# Shaping a minibinder against a bacterial iron transporter

The target was an iron transporter from Alphaproteobacteria, and the sequence used may represent only one of its domains.

Target sequence: MPASRGAESPLSQARKGQRGVIVRVGGETGRSESIDPEELERRLLEMGFVEGAAFEVLHEGLFGRDPIAVRIDDMRVALRRREAAAVTVQFEEA

Starting minibinder, 66 residues: DEELIRKILIKMLLENGGYLELYPAPNSKKPIYLPPPSESKEDLEKFVKSVVKMFKEELEEIFKNQ

A model of the two together, with the target as the first chain:
Amino acid sequence: MPASRGAESPLSQARKGQRGVIVRVGGETGRSESIDPEELERRLLEMGFVEGAAFEVLHEGLFGRDPIAVRIDDMRVALRRREAAAVTVQFEEA
Amino acid sequence: DEELIRKILIKMLLENGGYLELYPAPNSKKPIYLPPPSESKEDLEKFVKSVVKMFKEELEEIFKNQ
């Protein structure tokens, strides 16, 4: 029994095909080179990265690199992994 | 065609300066959100190349139909 049930993980560790729910945004933001962390968090919340929202990882870059594409409800969002690190999720078990 | 889309998207990201919302096809209410461009030209080009590959059909529709 891996600790994945109930365990919180940064979205930045996501792999293509994983699903789960959003826990929170903030507190784990890496550095922002183009926009400050508060703006990043505000934008993520506006895009639907809110507690309880379901997500699915649709795509990832070669070798698991940037970017990842995530479906949130009806929206599709491309994120660099450093941006995804600001999002805490619970992954579903397969 | 893919190269043209890539160039247009890079321009839009740089001009926008913030998150970019792209609405595919008429009757779609499901935007594609793209983060602000990185300061590194090389990273921006890699990012856009990946995005175009991931959303090729949607991006072609967006830029054909405006």

The site on the target spanned helices, strands and loops. Its helical part included Leu40, Arg43, Leu44, Met47 and Glu83. Its strands carried His59, Ala69 and the stretch from Met75 to Leu79, while loops supplied Pro67, Asp74 and Arg80.

All structures, and all judgments of whether an edit raised, lowered or preserved binding, were computed rather than measured. Each candidate was made from the best design so far, called the baseline, and compared with it. Edits always refer to binder residues.

## Met54→Glu

With Met54→Glu, the binder was predicted to hold the target more loosely. The edit put a negative charge in place of a flexible hydrophobic side chain in the second helix. Neither version could be placed reliably on the target, so no contact explained the decline. The starting design remained the baseline.

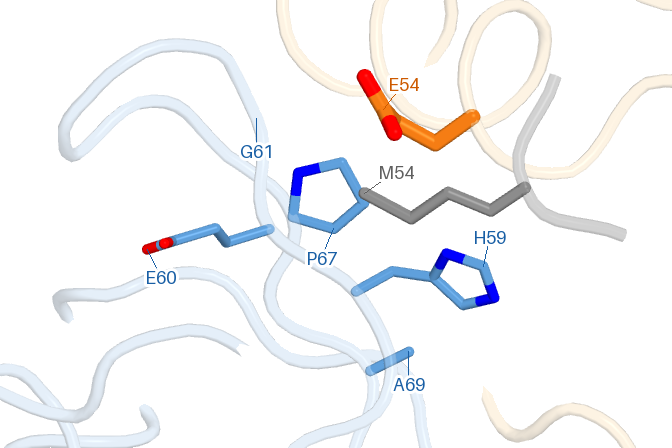
Met54→Glu near target His59, Glu60 and Pro67, with the old side chain gray, the new one orange and target residues blue. Here and below, any dashes link polar atoms that lie close in one sampled model; the description keeps to bonds found in a majority of the models.

## Pro36→Tyr + Glu39→Leu + Ser50→Lys + Met54→Asn

In the prediction, this combination seemed to hurt binding. It added hydrophobic bulk to a binder loop and put a charge and an amide on the second helix. The binding geometry remained uncertain, no single edit could be blamed, and all were dropped.

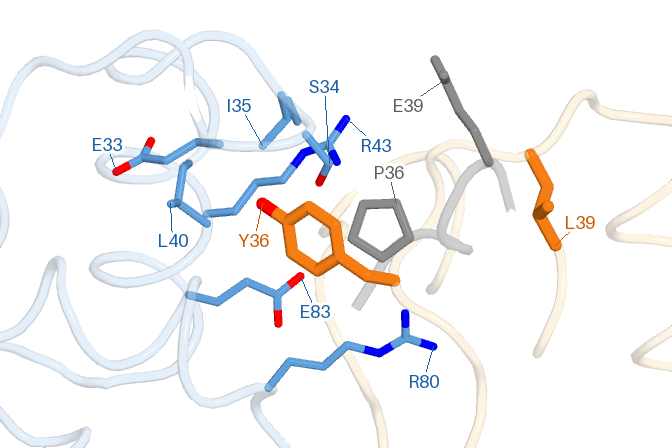
Pro36→Tyr + Glu39→Leu, shown with target Ser34, Leu40, Arg80 and Glu83.

## Leu34→Tyr

Under Leu34→Tyr, computed binding was essentially unaffected. Exchanging an aliphatic side chain for an aromatic one in the second strand still left the binder without a well-defined position on the target. Leucine was retained.

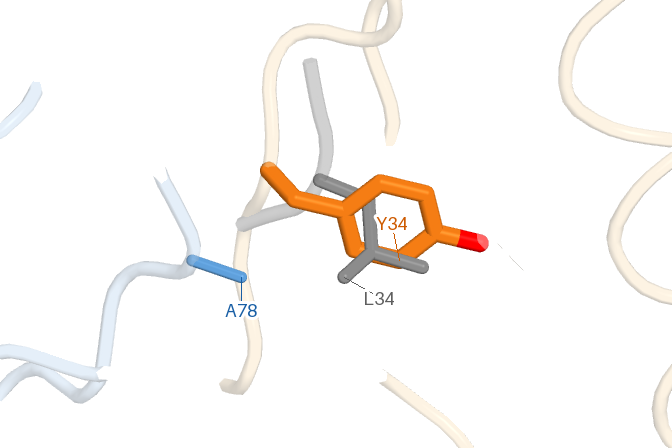
Leu34→Tyr, shown with target Ala78.

## Glu39→Asn + Ser50→Arg

These changes decreased the binder's predicted affinity. Removing an acid from the loop and adding a base to the second helix made the binder more positive, but without a dependable complex the cause of the loss stayed unknown. Neither edit was kept.

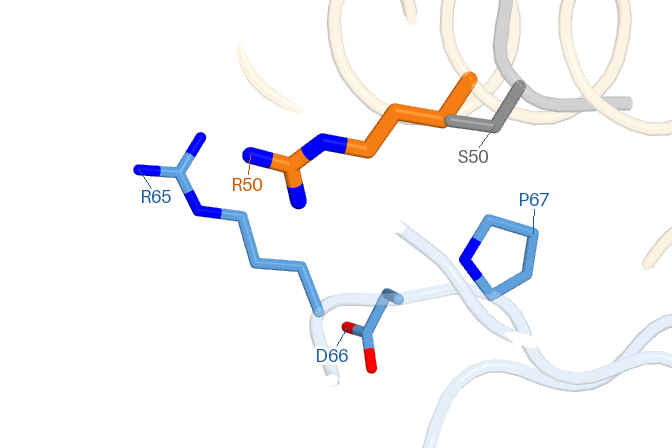
Ser50→Arg, shown with target Arg65, Asp66 and Pro67.

## Pro31→Asp + Ser50→Tyr + Val51→Met + Glu58→Trp

With these edits built in, the target was expected to find the binder a looser partner. A loop gained an acid and the second helix gained larger side chains. Again there was no trustworthy interface to interpret, and the baseline stood.

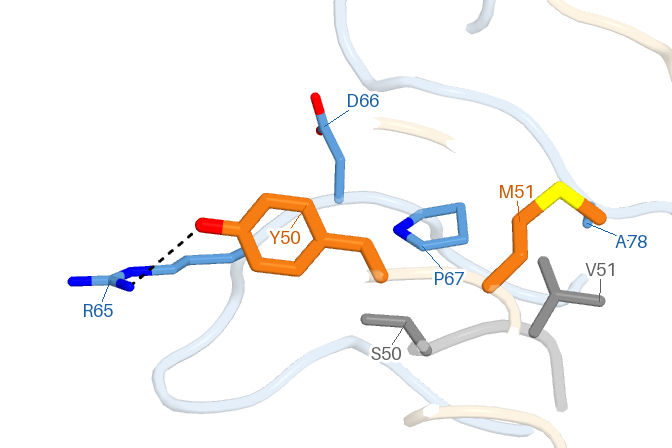
Ser50→Tyr + Val51→Met, shown with target Asp66, Pro67 and Ala78.

## Pro35→Leu

With Pro35→Leu, modelled binding came out far stronger than for the baseline. The binder now took up a well-defined position. Leu35, in its second strand, rested against target Met47, Leu79 and Glu83, and its backbone hydrogen-bonded to that of target Ala78.

Proline lacks an amide hydrogen and restricts the backbone, so it fits poorly where strands must pair. Leucine probably allowed this strand to pair with the target's while also covering a hydrophobic patch. As the only edit, it earned the credit, and the candidate became the baseline.

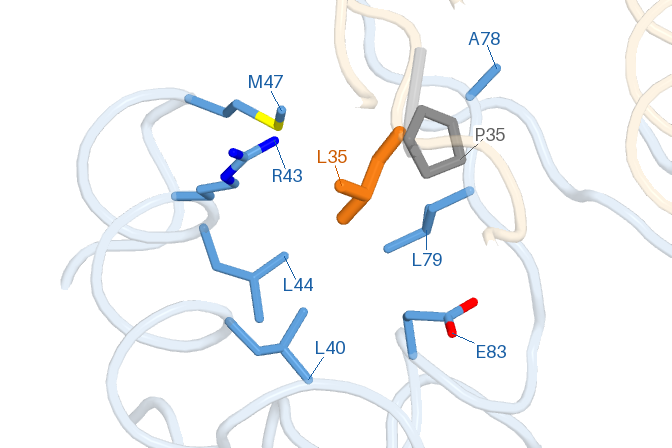
Pro35→Leu, shown with target Met47, Ala78, Leu79 and Glu83.

## Phe55→Val

The Phe55→Val binder was predicted to bind far more loosely. Phe55, on the second helix, had lain against target His59, Ala69 and Arg76; with valine, the complex was no longer well defined. The short, branched side chain probably could not fill the space left by the ring, and valine is also less suited to helices. Phenylalanine stayed.

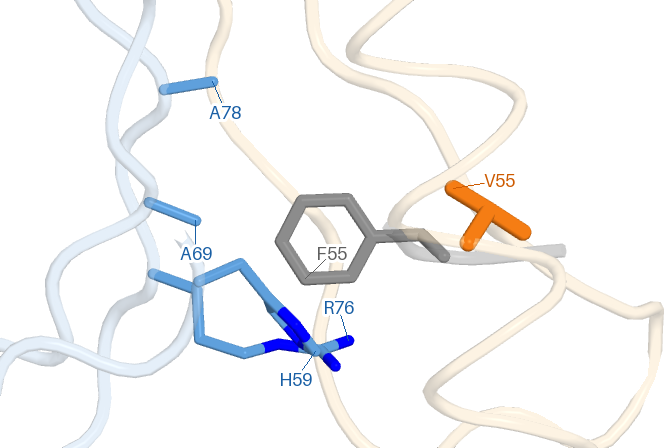
Phe55→Val, shown with target His59, Ala69 and Arg76.

## Lys30→Arg + Phe47→Ile

This pair appeared to hurt computed binding badly. In a binder loop, Lys30 had made a backbone hydrogen bond to target Arg76. Arg30 instead leaned on target Asp74 and brought its positive charge close to that of Arg76.

On the second helix, Phe47 had covered target Pro67, Ala78 and Leu79, whereas isoleucine met Asp66, Pro67 and Arg80. Charge repulsion and lost packing against the target strand were both plausible causes. Both edits were discarded.

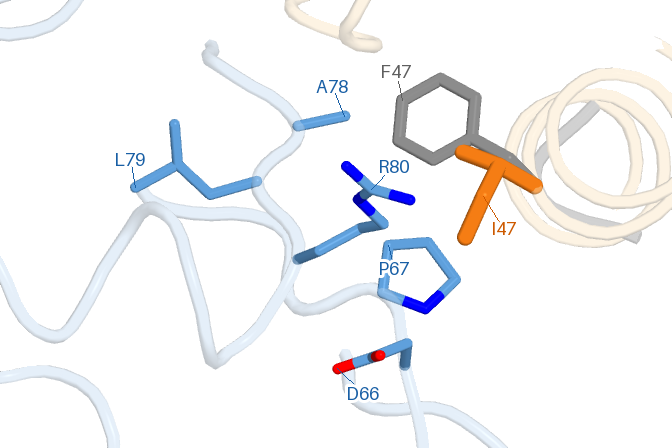
Phe47→Ile, shown with target Pro67, Ala78, Leu79 and Arg80.

## Pro31→Trp + Ile32→Tyr + Lys46→His + Lys53→Ile

Under these edits, predicted binding was far worse. Binder Pro31 had touched target Met75 and paired its backbone with Arg76, against which binder Ile32 also lay. Their aromatic replacements only grazed Arg76. Nearby, binder Lys30 lost its hydrogen bond and Tyr33 lost contact with target Met75, suggesting that the start of the paired strand had lifted away.

On the second helix, position 46 traded contact with target Phe63 for a hydrogen bond to the Asp66 backbone, and position 53 lost a faint touch on target Leu62. Binder Lys29 newly reached target Asp74, but the gains evidently did not compensate. The baseline was unchanged.

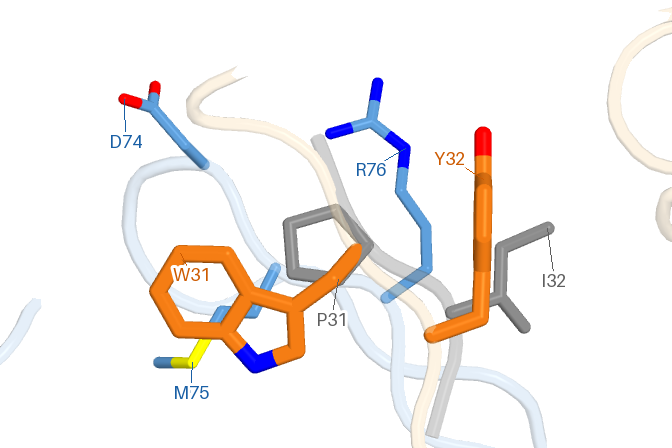
Pro31→Trp + Ile32→Tyr, shown with target Asp74, Met75 and Arg76.

## Tyr19→Leu + Tyr33→Phe + Leu35→Glu + Glu39→Arg

Together these changes sharply decreased predicted affinity, and the binder lost its defined placement. Its strand residues Tyr19, Tyr33 and Leu35 had all gathered around target Met47, while its loop residue Glu39 had formed salt bridges with target Arg80 and Arg82.

Burying a carboxylate at position 35 was a likely penalty, as was reversing the charge at position 39 beside the target's arginines. These effects could not be separated, and the set was rejected.

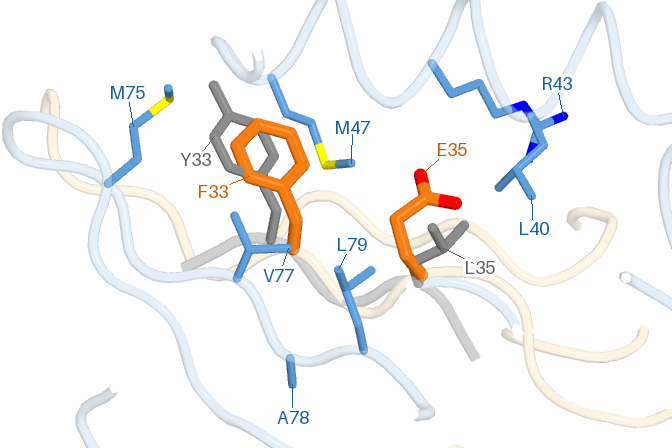
Tyr33→Phe + Leu35→Glu, shown with target Met47, Met75, Val77 and Leu79.

## Lys30→Gln + Pro37→Met

These loop edits were expected to make the binder a tighter partner. Gln30 kept the backbone hydrogen bond to target Arg76 and added contact with Asp74, without carrying a positive charge. Pro37 had touched only target Arg80; methionine reached Asp36, Leu40 and Glu83 and made backbone hydrogen bonds to Arg80 and Arg82.

The surroundings adjusted. Binder Leu35 exchanged target Leu79 and Glu83 for Arg43, and target Arg80 gained a backbone hydrogen bond from binder Pro36 while losing its salt bridge to binder Glu39. Either edit could have supplied the benefit, and both entered the baseline.

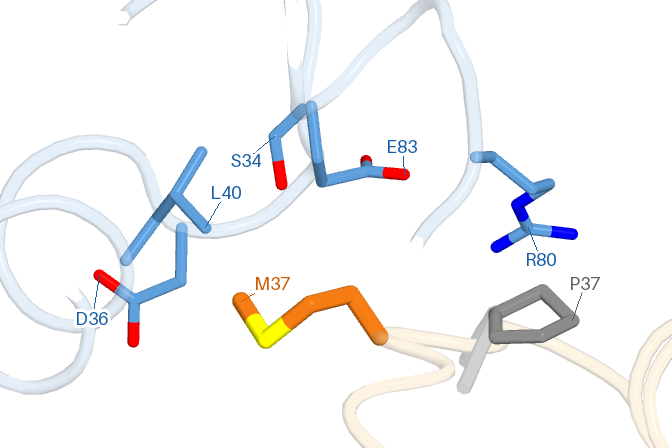
Pro37→Met, shown with target Asp36, Leu40, Arg80 and Glu83.

## Leu34→Ala + Ser50→Val

With this pair, computed binding came out far weaker than for the baseline. Strand position 34 merely brushed target Ala78 before and after. On the helix, valine kept the contact with target Pro67 but could not reproduce the serine's hydrogen bond to the Leu62 backbone.

Binder Lys46 and Lys49 also lost their contacts around target Leu62 and Phe63, although binder Gly17 and Met37 gained contacts with target Arg43. The missing hydroxyl was one possible cause, and alanine's weaker preference for strands another. Neither edit was carried forward.

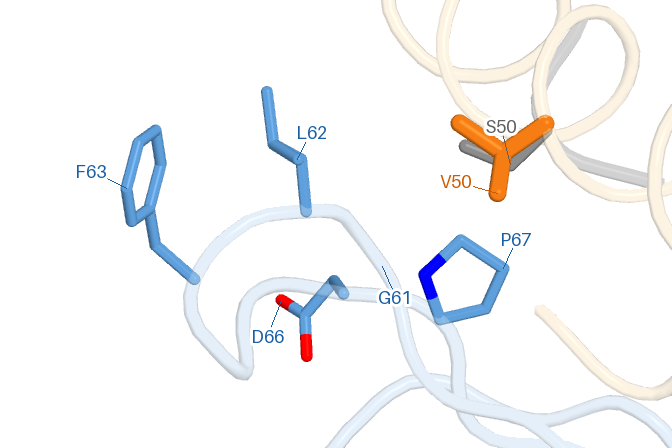
Ser50→Val, shown with target Leu62, Phe63 and Pro67.

## Pro36→Ile + Met37→Ala

The binder carrying these loop edits was predicted to bind more tightly. Ile36 lay against target Arg80, replacing a backbone hydrogen bond. Ala37 gave up methionine's wider reach but touched target Glu83 and made a backbone hydrogen bond to it.

Binder Leu35, Lys46 and Lys49 also lost some packing, so the contacts did not readily explain the gain. Removing proline may have let the loop settle more comfortably. This candidate became the baseline.

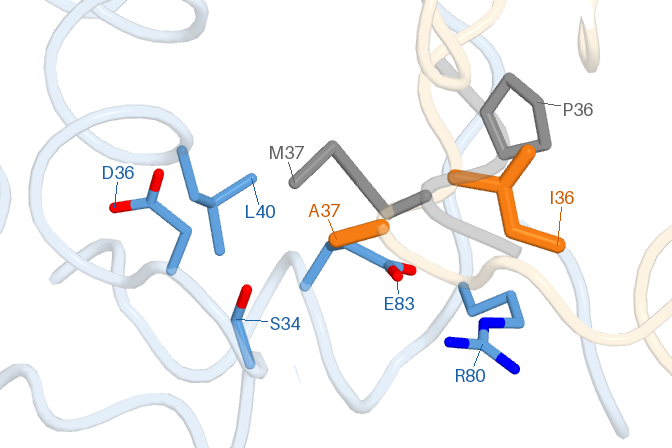
Pro36→Ile + Met37→Ala, shown with target Leu40, Arg80 and Glu83.

## Tyr33→Val + Asp43→Glu

These edits seemed to matter little for modelled binding. In the second strand, valine preserved tyrosine's packing against target Met47, Met75 and Val77, along with the backbone pairing to Arg76 and Ala78. On the second helix, glutamate preserved the salt bridge to target Arg80. The aromatic ring thus appeared dispensable, but the baseline was retained.

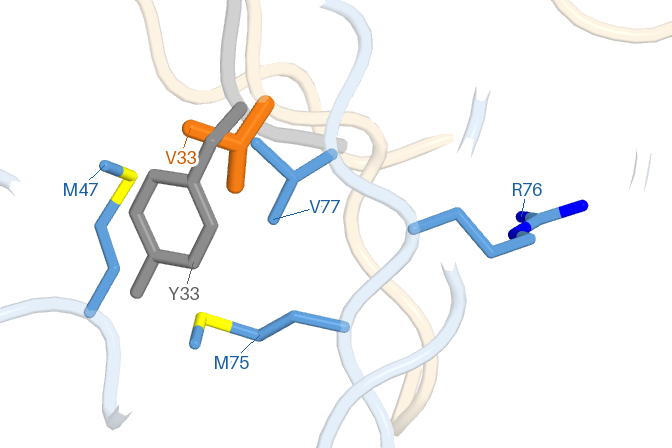
Tyr33→Val, shown with target Met47, Met75, Arg76 and Val77.

## Asn27→Ala + Asp43→Glu

Under this pair, predicted binding was about the same. Loop position 27 made no lasting contact with the target in either form, and Glu43 again bridged to target Arg80. That flexible arginine apparently accommodated either length of acid. Neither edit was adopted.

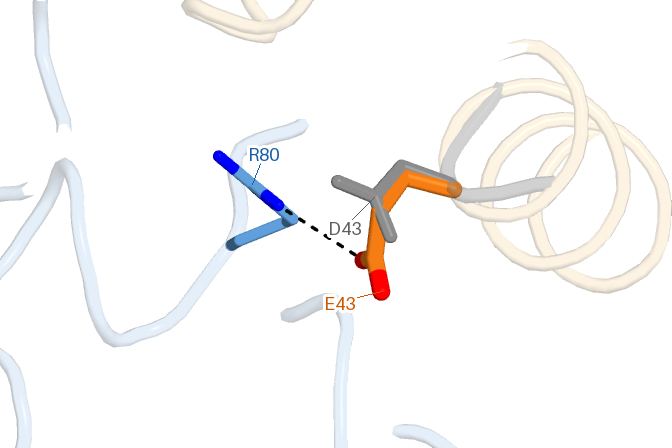
Asp43→Glu, shown with target Arg80.

## Tyr19→Phe + Pro31→Lys + Leu35→Ala + Phe47→Val

These changes lowered the binder's computed affinity. Leu35 had by now been covering target Leu40, Leu44 and Met47; alanine kept its backbone pairing but reached only Met47. Val47 retained target Pro67 and Arg80 but lost Ala78 and Leu79, much as isoleucine had.

Phe19 shifted from target Met47 toward Ile35 and Leu40. Lys31 kept its backbone pairing and extended it to target Asp74, while binder Gln30 lost its hydrogen bond to target Arg76. Thinner hydrophobic packing was a reasonable, though unisolated, explanation. The edits were dropped.

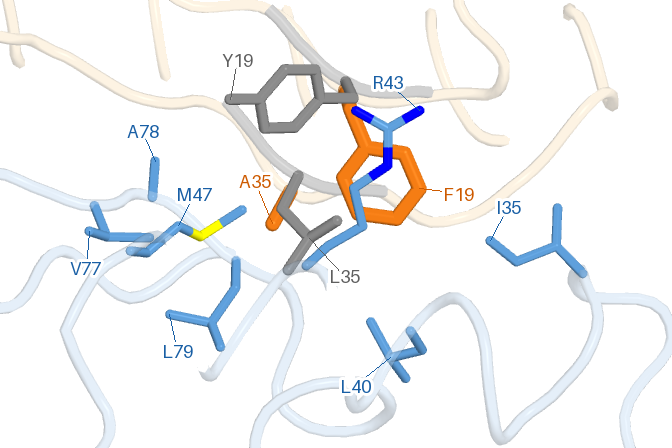
Tyr19→Phe + Leu35→Ala, shown with target Ile35, Leu40, Arg43 and Met47.

## Tyr33→Val + Ala37→Met + Met54→Phe + Glu60→Lys

With these edits, the target was expected to find the binder a tighter partner. On the second helix, Phe54 kept methionine's contacts with target His59, Glu60 and Pro67 and spread onto Gly61, Ile68 and Ala69. In the loop, Met37 kept its hold on target Glu83 and added target Glu39, Leu40 and Arg43.

Val33 reproduced tyrosine's contacts, and binder position 60 stayed out of the interface. Binder Gly17 gained a backbone hydrogen bond to target Arg43, while binder Ile32 slipped off target Arg76. Fuller packing at positions 54 and 37 probably helped, though neither was tested alone. All the edits passed into the baseline.

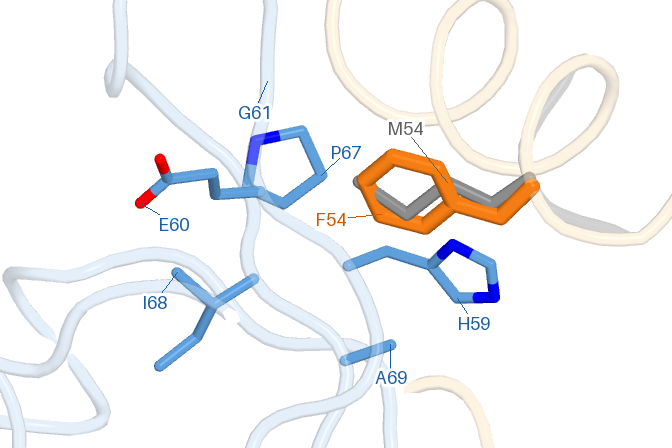
Met54→Phe, shown with target His59, Gly61, Pro67, Ile68 and Ala69.

## Tyr19→Leu + Lys46→Glu

With this pair, predicted binding came out about equal to the baseline. In the first strand, leucine met target Arg43 and Met47 as tyrosine had. Helix position 46 had no persistent target contact with either charge. Binder Ile32 regained target Arg76 and binder Phe54 lost target Gly61, with no evident net effect. The edits were not kept.

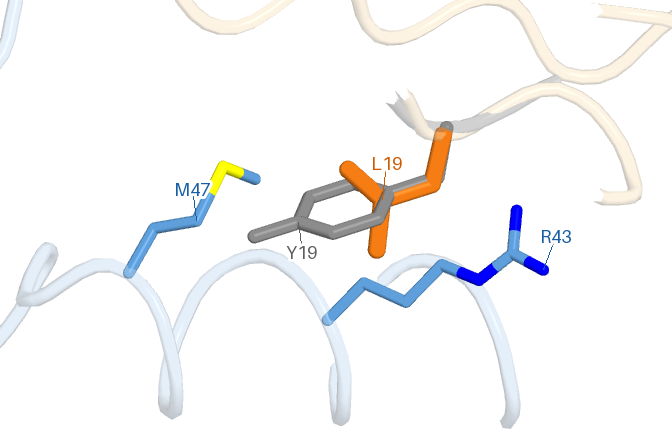
Tyr19→Leu, shown with target Arg43 and Met47.

## The final design

The best design carried Lys30→Gln + Tyr33→Val + Pro35→Leu + Pro36→Ile + Pro37→Met + Met54→Phe + Glu60→Lys relative to the start. It was predicted to bind far better than the starting design, through a confidently modelled interface.

Final sequence: DEELIRKILIKMLLENGGYLELYPAPNSKQPIVLLIMSESKEDLEKFVKSVVKFFKEELKEIFKNQ

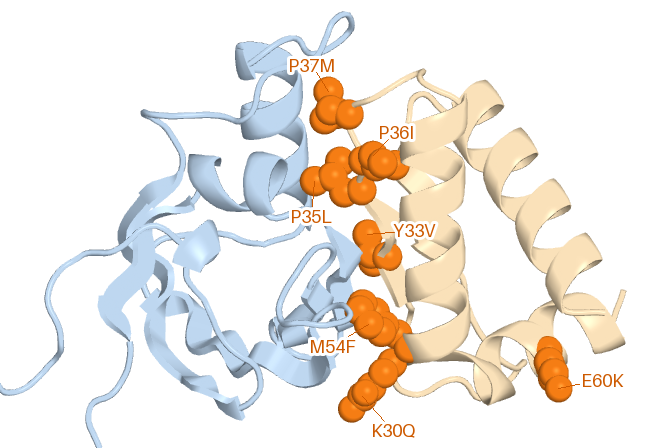
The final complex, with the target pale blue, the binder pale orange and side chains that differ from the start as orange spheres.

## What this target wants from a binder

The predictions favored a binder strand paired with the target's, through backbone hydrogen bonds from positions 31, 33 and 35 to target Arg76 and Ala78. Leucine at 35 gave the clearest gain, combining that pairing with cover for the hydrophobic patch around target Met47. Binder positions 19 and 33 accepted smaller aliphatic side chains in place of tyrosine. The flanking loops did best with neutral glutamine at 30, isoleucine at 36 and methionine at 37, although alanine at 37 also featured in an improvement.

On the second helix, the predictions favored phenylalanines at 47, 54 and 55, spread across the surface around target His59, Pro67, Ala69 and Ala78, with a small serine at 50. Acids at binder positions 43 and 58 complemented target Arg80 and Arg76, and either acid served at 43.

Single edits argued against proline at 35, valine at 55 and, in the starting design, glutamate at 54. Combined edits argued more tentatively against a charged or very small residue at 35, smaller side chains at 47, replacing serine at 50, bulky aromatics at 31 and 32, and arginine placed beside the target's own arginines.